Redesigning a minibinder against nicotinamide-nucleotide adenylyltransferase

The surface that this binder covers on nicotinamide-nucleotide adenylyltransferase, an enzyme of NAD biosynthesis, is made mostly of helices and loops. It combines a small hydrophobic patch with aromatic side chains, a few acids, and several arginines and lysines.

Target sequence: MIALFIGRFQPFHKGHLEVVKRFSGEFDKIIIGIGSSQYSNTRENPFTADERKEMIERSLRGEGIDNFEIYFIPDIHDYSRWVEHVRSIVPRFDVVLARNPITLKLFKEKGFKVIRVPLFHGKNCKGRLIRKAMVSGGDWKSFLPKEVVRVIEEVKGVDRLRKLYME

The starting binder, a helical protein of 89 residues: QSVAEIMRELRALDDDELRRVFERYFRAMQRAKRSGRLSPRGRRAFNFLDDMFKVAGFDDFSYEDILNLIRGFAQYDDLRRLLEAVLNQ

Predicted starting complex, target first:
């Protein structure tokens, strides 16, 4: 059985990592779909799809997880075509792992098995709040895998995001 | 005001601001449905969103999802007029 895990991963955080860790042994493969892949260098999408892919790859390899593939899924702004759009990009999958209610609803309506993943690491481990902490100088590192922190530092991601808020 | 102009204004909002607009817009649509002021197409579009709130909250939607939903709703004249009213508050 093959799982599909879709998210924006802006950035990939400990909650996301825990989903992959908990489910990697239950499936032959986890397909990771990076959504909104065409957006970067904005307040809400600061990291490129390639940077997000690097965060995920380094974090999963650091955990000894090898049974994954990563795909870029650009937005199309048409929910009636969303499931077929995803299916045209990613390989065959059997189960959708997601938290996002739109993703769950659309795939369930098309007859896919869906699993609503829990909020691992609590309600504060969210991309939106982590990005705010990066701008404010708060504790953003504690919510991120160490390899994600390293990628953010390598691309000067904190400076990038702060500059975006100063326009 | 065109849909493109509205979406440009919304994309200038930060995440918290956009979520507040989305919540106000949802409540405006809900009131219009209760009072019979939505067209059949507008009501059907709103019911898609309303069904998700049986198991989800506003925090469960991403920034990009909110923009996509609002863009879809703004295609319907009655829903667009409600959005314009919310944005002018």
């Amino acid at each position: 059985m093959i799982a599909l895990f879709i998210g924006r991963f802006q950035p990939f955080h400990k909650g996301h990592l825990e989903v992959v860790k908990r489910f990697s042994g239950e499936f032959d493969k986890i397909i990771i779909g990076i959504g909104s892949s065409q957006y970067s260098n904005t307040r809400e999408n600061p990291f490129t799809a390639d940077e997000r892919k690097e965060m995920i790859e380094r974090s999963l390899r650091g955990e000894g997880i090898d049974n994954f593939e990563i795909y870029f899924i650009p937005d199309i702004h048409d929910y009636s075509r969303w499931v077929e759009h995803v299916r045209s990009i990613v390989p065959r999958f059997d189960v959708v792992l997601a938290r996002n209610p739109i993703t769950l609803k659309l795939f369930k309506e098309k007859g896919f098995k869906v699993i609503r993943v829990p909020l691992f690491h609590g309600k504060n481990c969210k991309g939106r709040l982590i990005r705010k902490a990066m701008v404010s100088g708060g504790d953003w590192k504690s919510f991120l895998p160490k390899e994600v922190v390293r990628v953010i530092e390598e691309v000067k991601g904190v400076d990038r995001l702060r500059k975006l808020y100063m326009e | 005001q065109s849909v493109a102009e509205i979406m440009r204004e919304l994309r200038a909002l930060d995440d918290d601001e956009l979520r507040r607009v989305f919540e106000r817009y949802f409540r405006a649509m809900q009131r219009a449905k209760r009072s019979g002021r939505l067209s059949p197409r507008g009501r059907r579009a709103f019911n898609f969103l309303d069904d998700m709130f049986k198991v989800a909250g506003f925090d469960d939607f991403s920034y990009e999802d909110i923009l996509n939903l609002i863009r879809g709703f703004a295609q319907y004249d009655d829903l667009r007029r409600l959005l314009e009213a919310v944005l002018n508050q």

All structures and changes in binding described here are computed, not measured. Each mutant is made from, and compared with, the best design so far, called the baseline.

The first mutant carries D60Y. The binder's Asp60 sits in a loop, where it forms salt bridges with the target's Arg99 and Arg116 and rests against Pro101. The replacement is predicted to weaken binding greatly. The mutant cannot be placed reliably on the target, so its contacts are unknown, but a large neutral ring is probably a poor substitute for a small acid paired with two arginines.

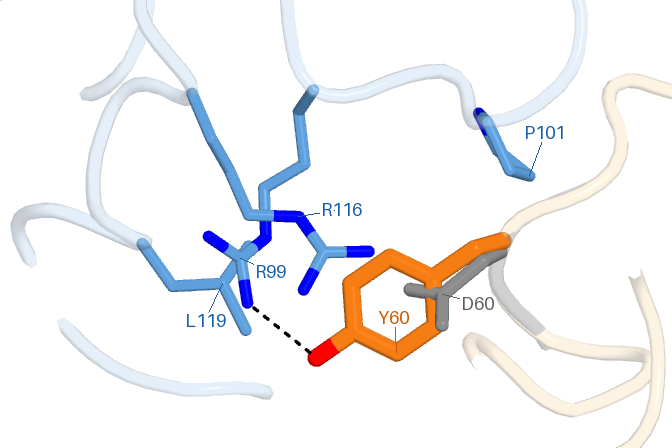
D60Y with the target's Arg99, Pro101 and Arg116, showing the old side chain in gray, the new one in orange and target residues in blue. Throughout, dashed lines are the polar contacts of just the one model drawn; a bond that most other predictions lack is treated as absent in the text.

The next mutant combines R19Q, D59E and E64N. Arg19, in the binder's second helix, lies against the target's Arg128; the loop residue Asp59 pairs with Lys126 and Arg128; and Glu64, in the fourth helix, touches Tyr39 near the target's acidic Asp75. Predicted affinity is about unchanged, and the baseline stays. Gln19 has no steady partner, Glu59 and Asn64 only graze the target, and the binder's Asp15 loses its salt bridge to Arg128. Relief of like-charge repulsion may offset the lost bridges, though the effects cannot be separated here.

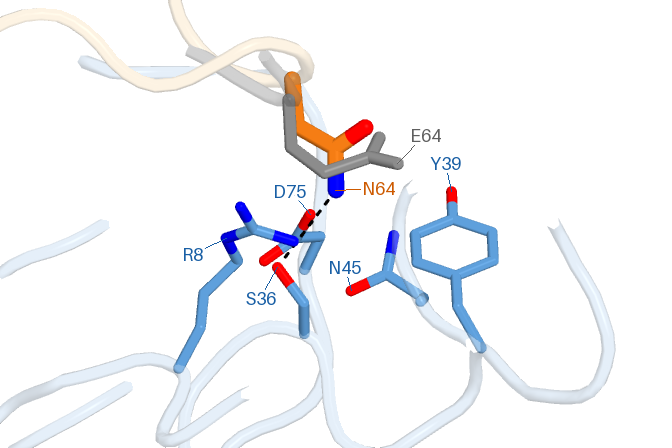
E64N among the target's Ser36, Tyr39, Asn45 and Asp75.

L69Q changes a fourth-helix leucine that nestles against the target's Tyr79 and Ile102. The modelled interface deteriorates severely. No dependable bound arrangement emerges, plausibly because a polar amide is costly to bury between an aromatic ring and an aliphatic side chain.

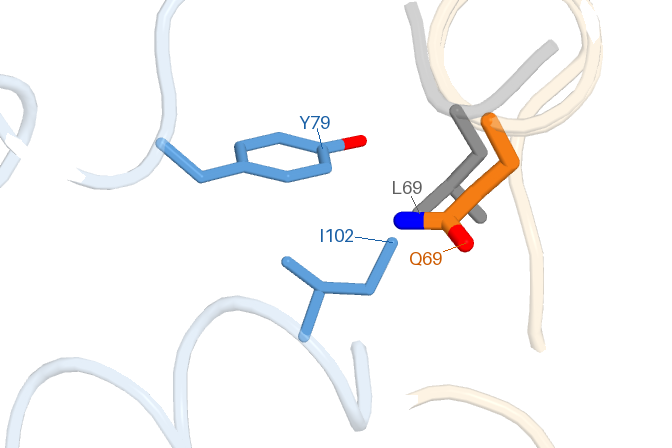
L69Q beside the target's Tyr79 and Ile102.

R19Y replaces the second-helix arginine that lies against the target's Arg128, one positive charge beside another. The mutant is predicted to bind about as well as the baseline and is not kept. Tyr19 maintains the contact without the repulsion, but the binder's Asp15 again loses its bridge to Arg128, which may cancel any benefit.

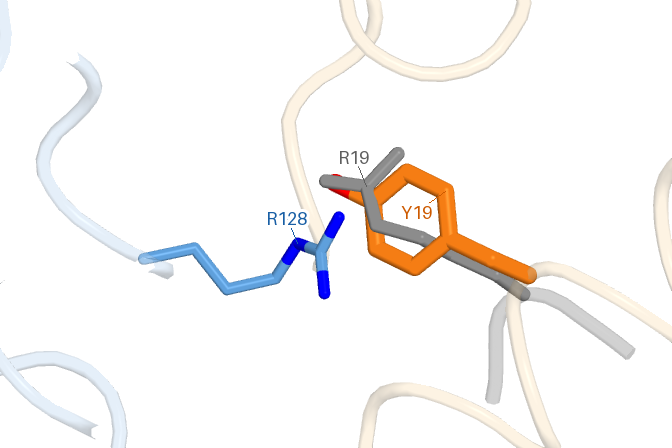
R19Y next to the target's Arg128.

D15R reverses a charge in the second helix. Asp15 forms a salt bridge with the target's Arg128 and a backbone hydrogen bond with the similarly charged Glu44. The modelled interface holds roughly level, and the baseline stands. Arg15 leans on Arg128 despite their like charges, while the binder's Arg71 gains a contact with the target's His77. That gain, and having one less acid near Glu44, might balance the lost bonds.

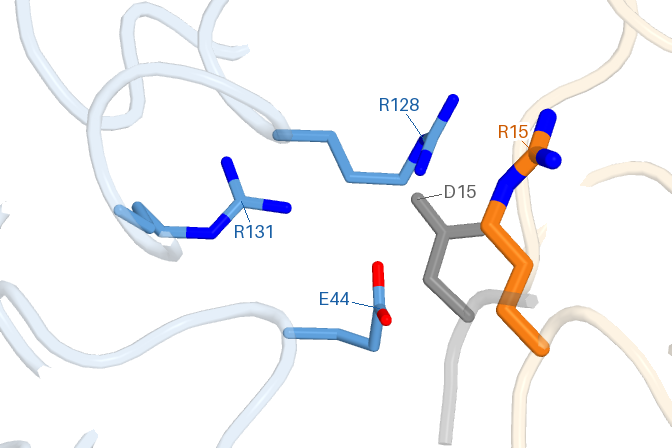
D15R with the target's Glu44, Arg128 and Arg131.

D59W puts tryptophan in place of the loop aspartate that bridges to the target's Lys126 and Arg128. Predicted affinity decreases, and the binder's placement becomes uncertain. The earlier mutant containing Glu59 gave up the same bridges without a net penalty, so the trouble may be the bulky ring, or the complete removal of negative charge from this basic region.

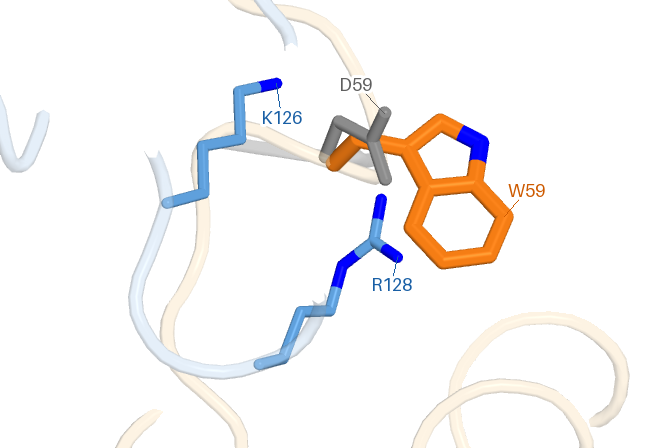
D59W near the target's Lys126 and Arg128.

N68Y alters a fourth-helix asparagine that hydrogen bonds to the target's His77 and touches Tyr79. Predicted binding hardly moves, so Asn68 stays. The tyrosine lies against His77, Asp78 and Tyr79, apparently exchanging a hydrogen bond for broader contact of similar worth.

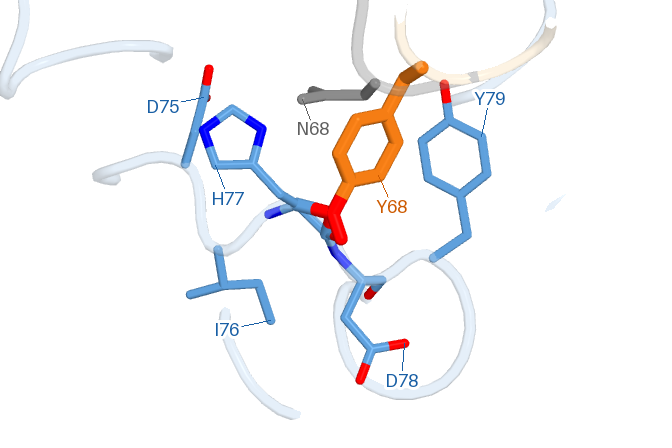
N68Y alongside the target's His77, Asp78 and Tyr79.

E64N now appears alone, removing the acid that touches the target's Tyr39 close to Asp75. Modelled affinity is much the same, and the replacement is not adopted. Asn64 still meets Tyr39, and the result suggests that repulsion from Asp75 costs little.

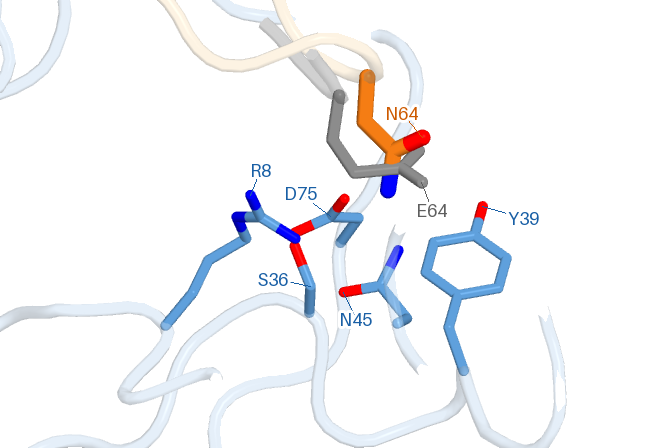
E64N with the target's Tyr39, Asn45 and Asp75.

L69Y introduces an aromatic ring where the binder's leucine contacts the target's Tyr79 and Ile102. This mutant is predicted to bind far more weakly. It has no trustworthy position on the target. Since glutamine also fares badly, the site seems to need leucine's size and shape as well as its nonpolar character.

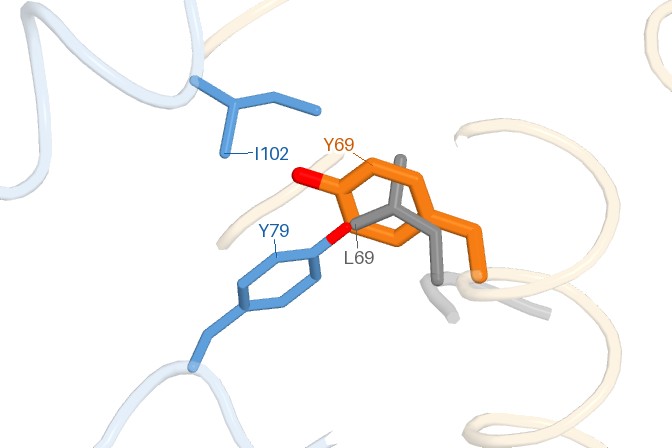
L69Y beside the target's Tyr79 and Ile102.

S62D changes a loop serine just before the fourth helix, which only brushes the target's Arg8 and Asn100. The replacement is predicted to strengthen binding, and this mutant becomes the baseline. Asp62 settles against Arg8 and forms a salt bridge with it. Elsewhere, the binder's Arg11, Glu64 and Arg71 gain contacts with the target's Tyr39, Arg8 and His77, respectively. The benefit probably comes from the new charge pair together with this closer fit.

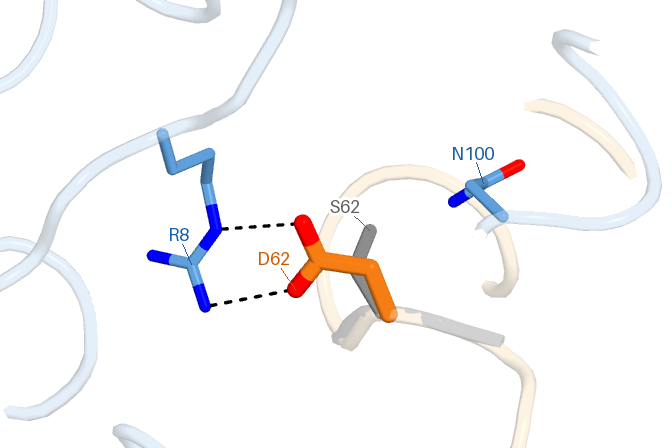
S62D with the target's Arg8 and Asn100.

F48W enlarges a third-helix ring that rests on the target's Lys105 and Leu106. Predicted affinity increases, and Trp48 joins Asp62 in the baseline. Tryptophan preserves both contacts and adds a hydrogen bond to the target's Glu109. Its ring NH, which phenylalanine lacks, likely suits this border between hydrophobic and charged surface.

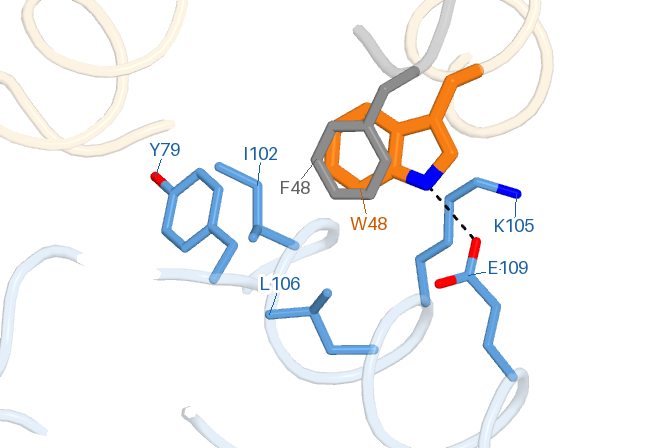
F48W against the target's Lys105, Leu106 and Glu109.

Another mutant brings together D15E, R19M and V55T. In the baseline, Asp15 forms a salt bridge with the target's Arg128, and Arg19 lies against that same arginine. Val55, in the third helix, touches the target's Arg116 and shares a backbone hydrogen bond with it. The modelled interface improves, and all three replacements enter the baseline.

Glu15 still touches Arg128, but now bridges to the target's Arg131 and makes a backbone hydrogen bond with Glu44. Met19 has no lasting contact, Thr55 keeps the backbone bond, and the binder's Trp48 gains a contact with Ile102. Glutamate's longer reach and the removal of a positive charge near Arg128 may both help, but no replacement can be credited alone.

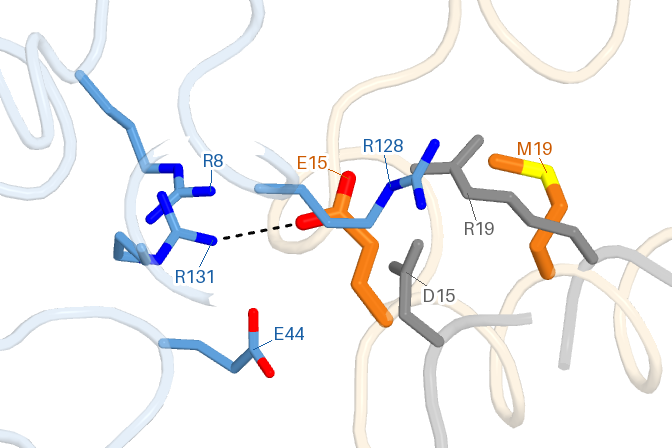
D15E and R19M with the target's Glu44, Arg128 and Arg131.

D62S restores the original serine where Asp62 pairs with the target's Arg8. Predicted affinity stays about level, and the baseline retains Asp62. Ser62 touches Arg8 without a salt bridge, while the binder's Glu15 loses its backbone bond to Glu44, along with the like-charge proximity, and Trp48 loses Ile102. The contacts do not explain why undoing an earlier gain costs so little; the value of Asp62 may depend on the rest of the sequence.

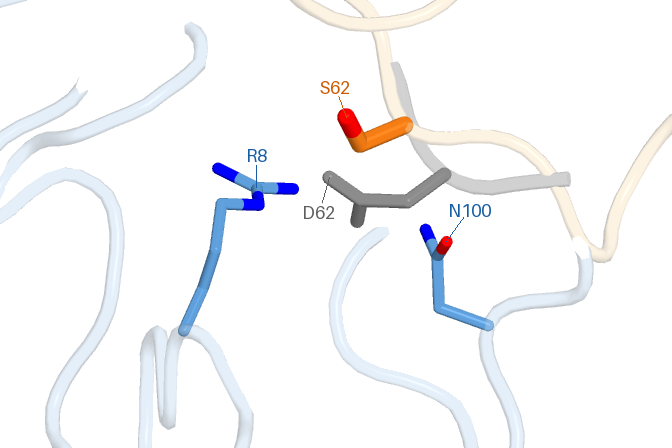
D62S with the target's Arg8 and Asn100.

E15W replaces the second-helix glutamate that bridges to the target's Arg131, touches Arg128 and has a backbone bond with Glu44. Predicted affinity decreases sharply. The binder's position is too uncertain to assign contacts. Because arginine is tolerated here in the starting design, the rigid bulk of tryptophan is a likelier cause than loss of the acid alone.

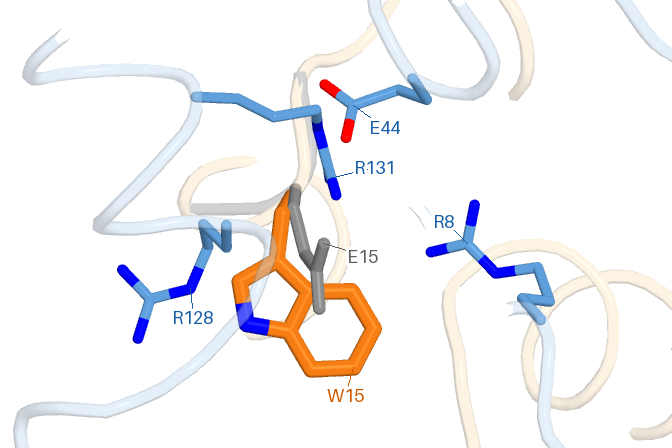
E15W, laid onto the baseline's pose, with the target's Glu44, Arg128 and Arg131.

M52D swaps in an acid for the third-helix methionine that lies across the target's Pro101, Ile102 and Lys105. The mutant is predicted to bind much more weakly and is set aside. Asp52 forms a salt bridge with Lys105, and the binder's Trp48 gains a backbone hydrogen bond to that lysine, but the binder's Asp51 loses its own bridge to it. One charge pair thus seems merely to displace another, while the hydrophobic contact with Pro101 and Ile102 is sacrificed.

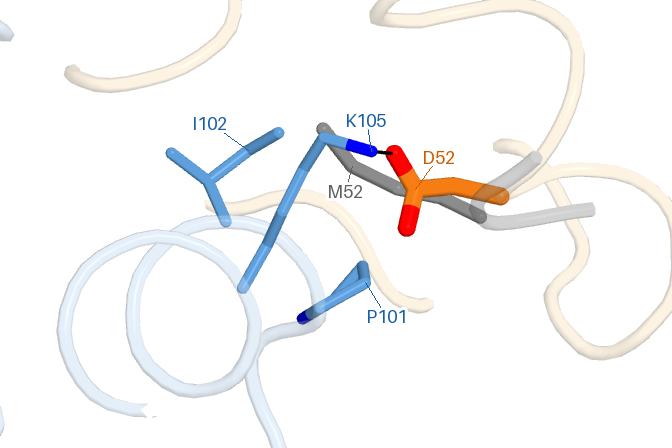
M52D with the target's Pro101, Ile102 and Lys105.

The best design overall carries D15E, R19M, F48W, V55T and S62D. It is predicted to bind far more tightly than the starting design, and its interface is modelled with confidence.

Final sequence: QSVAEIMRELRALDEDELMRVFERYFRAMQRAKRSGRLSPRGRRAFNWLDDMFKTAGFDDFDYEDILNLIRGFAQYDDLRRLLEAVLNQ

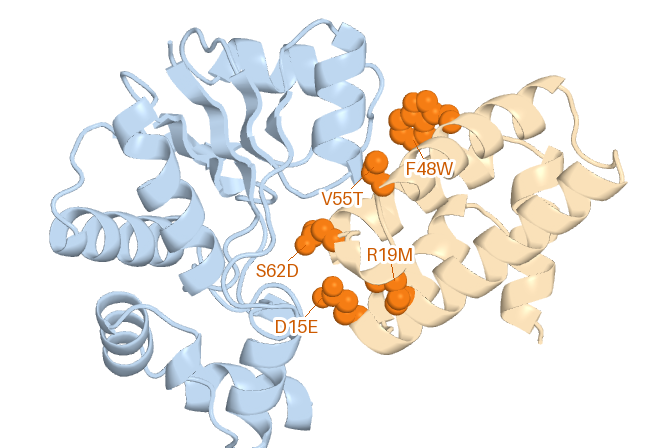
The whole final complex, with the target in pale blue, the binder in pale orange and side chains that differ from the start as orange spheres.

For this target, the predictions favor nonpolar side chains over the patch formed by Pro101, Ile102 and Leu106. The binder supplies Met52, Ala56 and Phe61, along with Trp48, whose ring also donates a hydrogen bond to the target's Glu109. Binder position 69 is best left as leucine, although it is not among the final design's steady contacts.

Around that patch, the predictions favor acids facing the target's basic residues. The binder's Asp60 pairs with Arg99, Asp59 with Lys126, Glu15 with Arg131 and Asp62 with Arg8, though the last matters little in the final sequence. Asp16 and Asp51 also form salt bridges, but their importance is untested. Binder positions 19, 64 and 68 tolerate the alternatives tried, with a neutral residue retained at 19. The changes to avoid are large aromatic rings at 15, 59 and 60, a polar or bulkier residue at 69, and an acid at 52, even one that makes a salt bridge.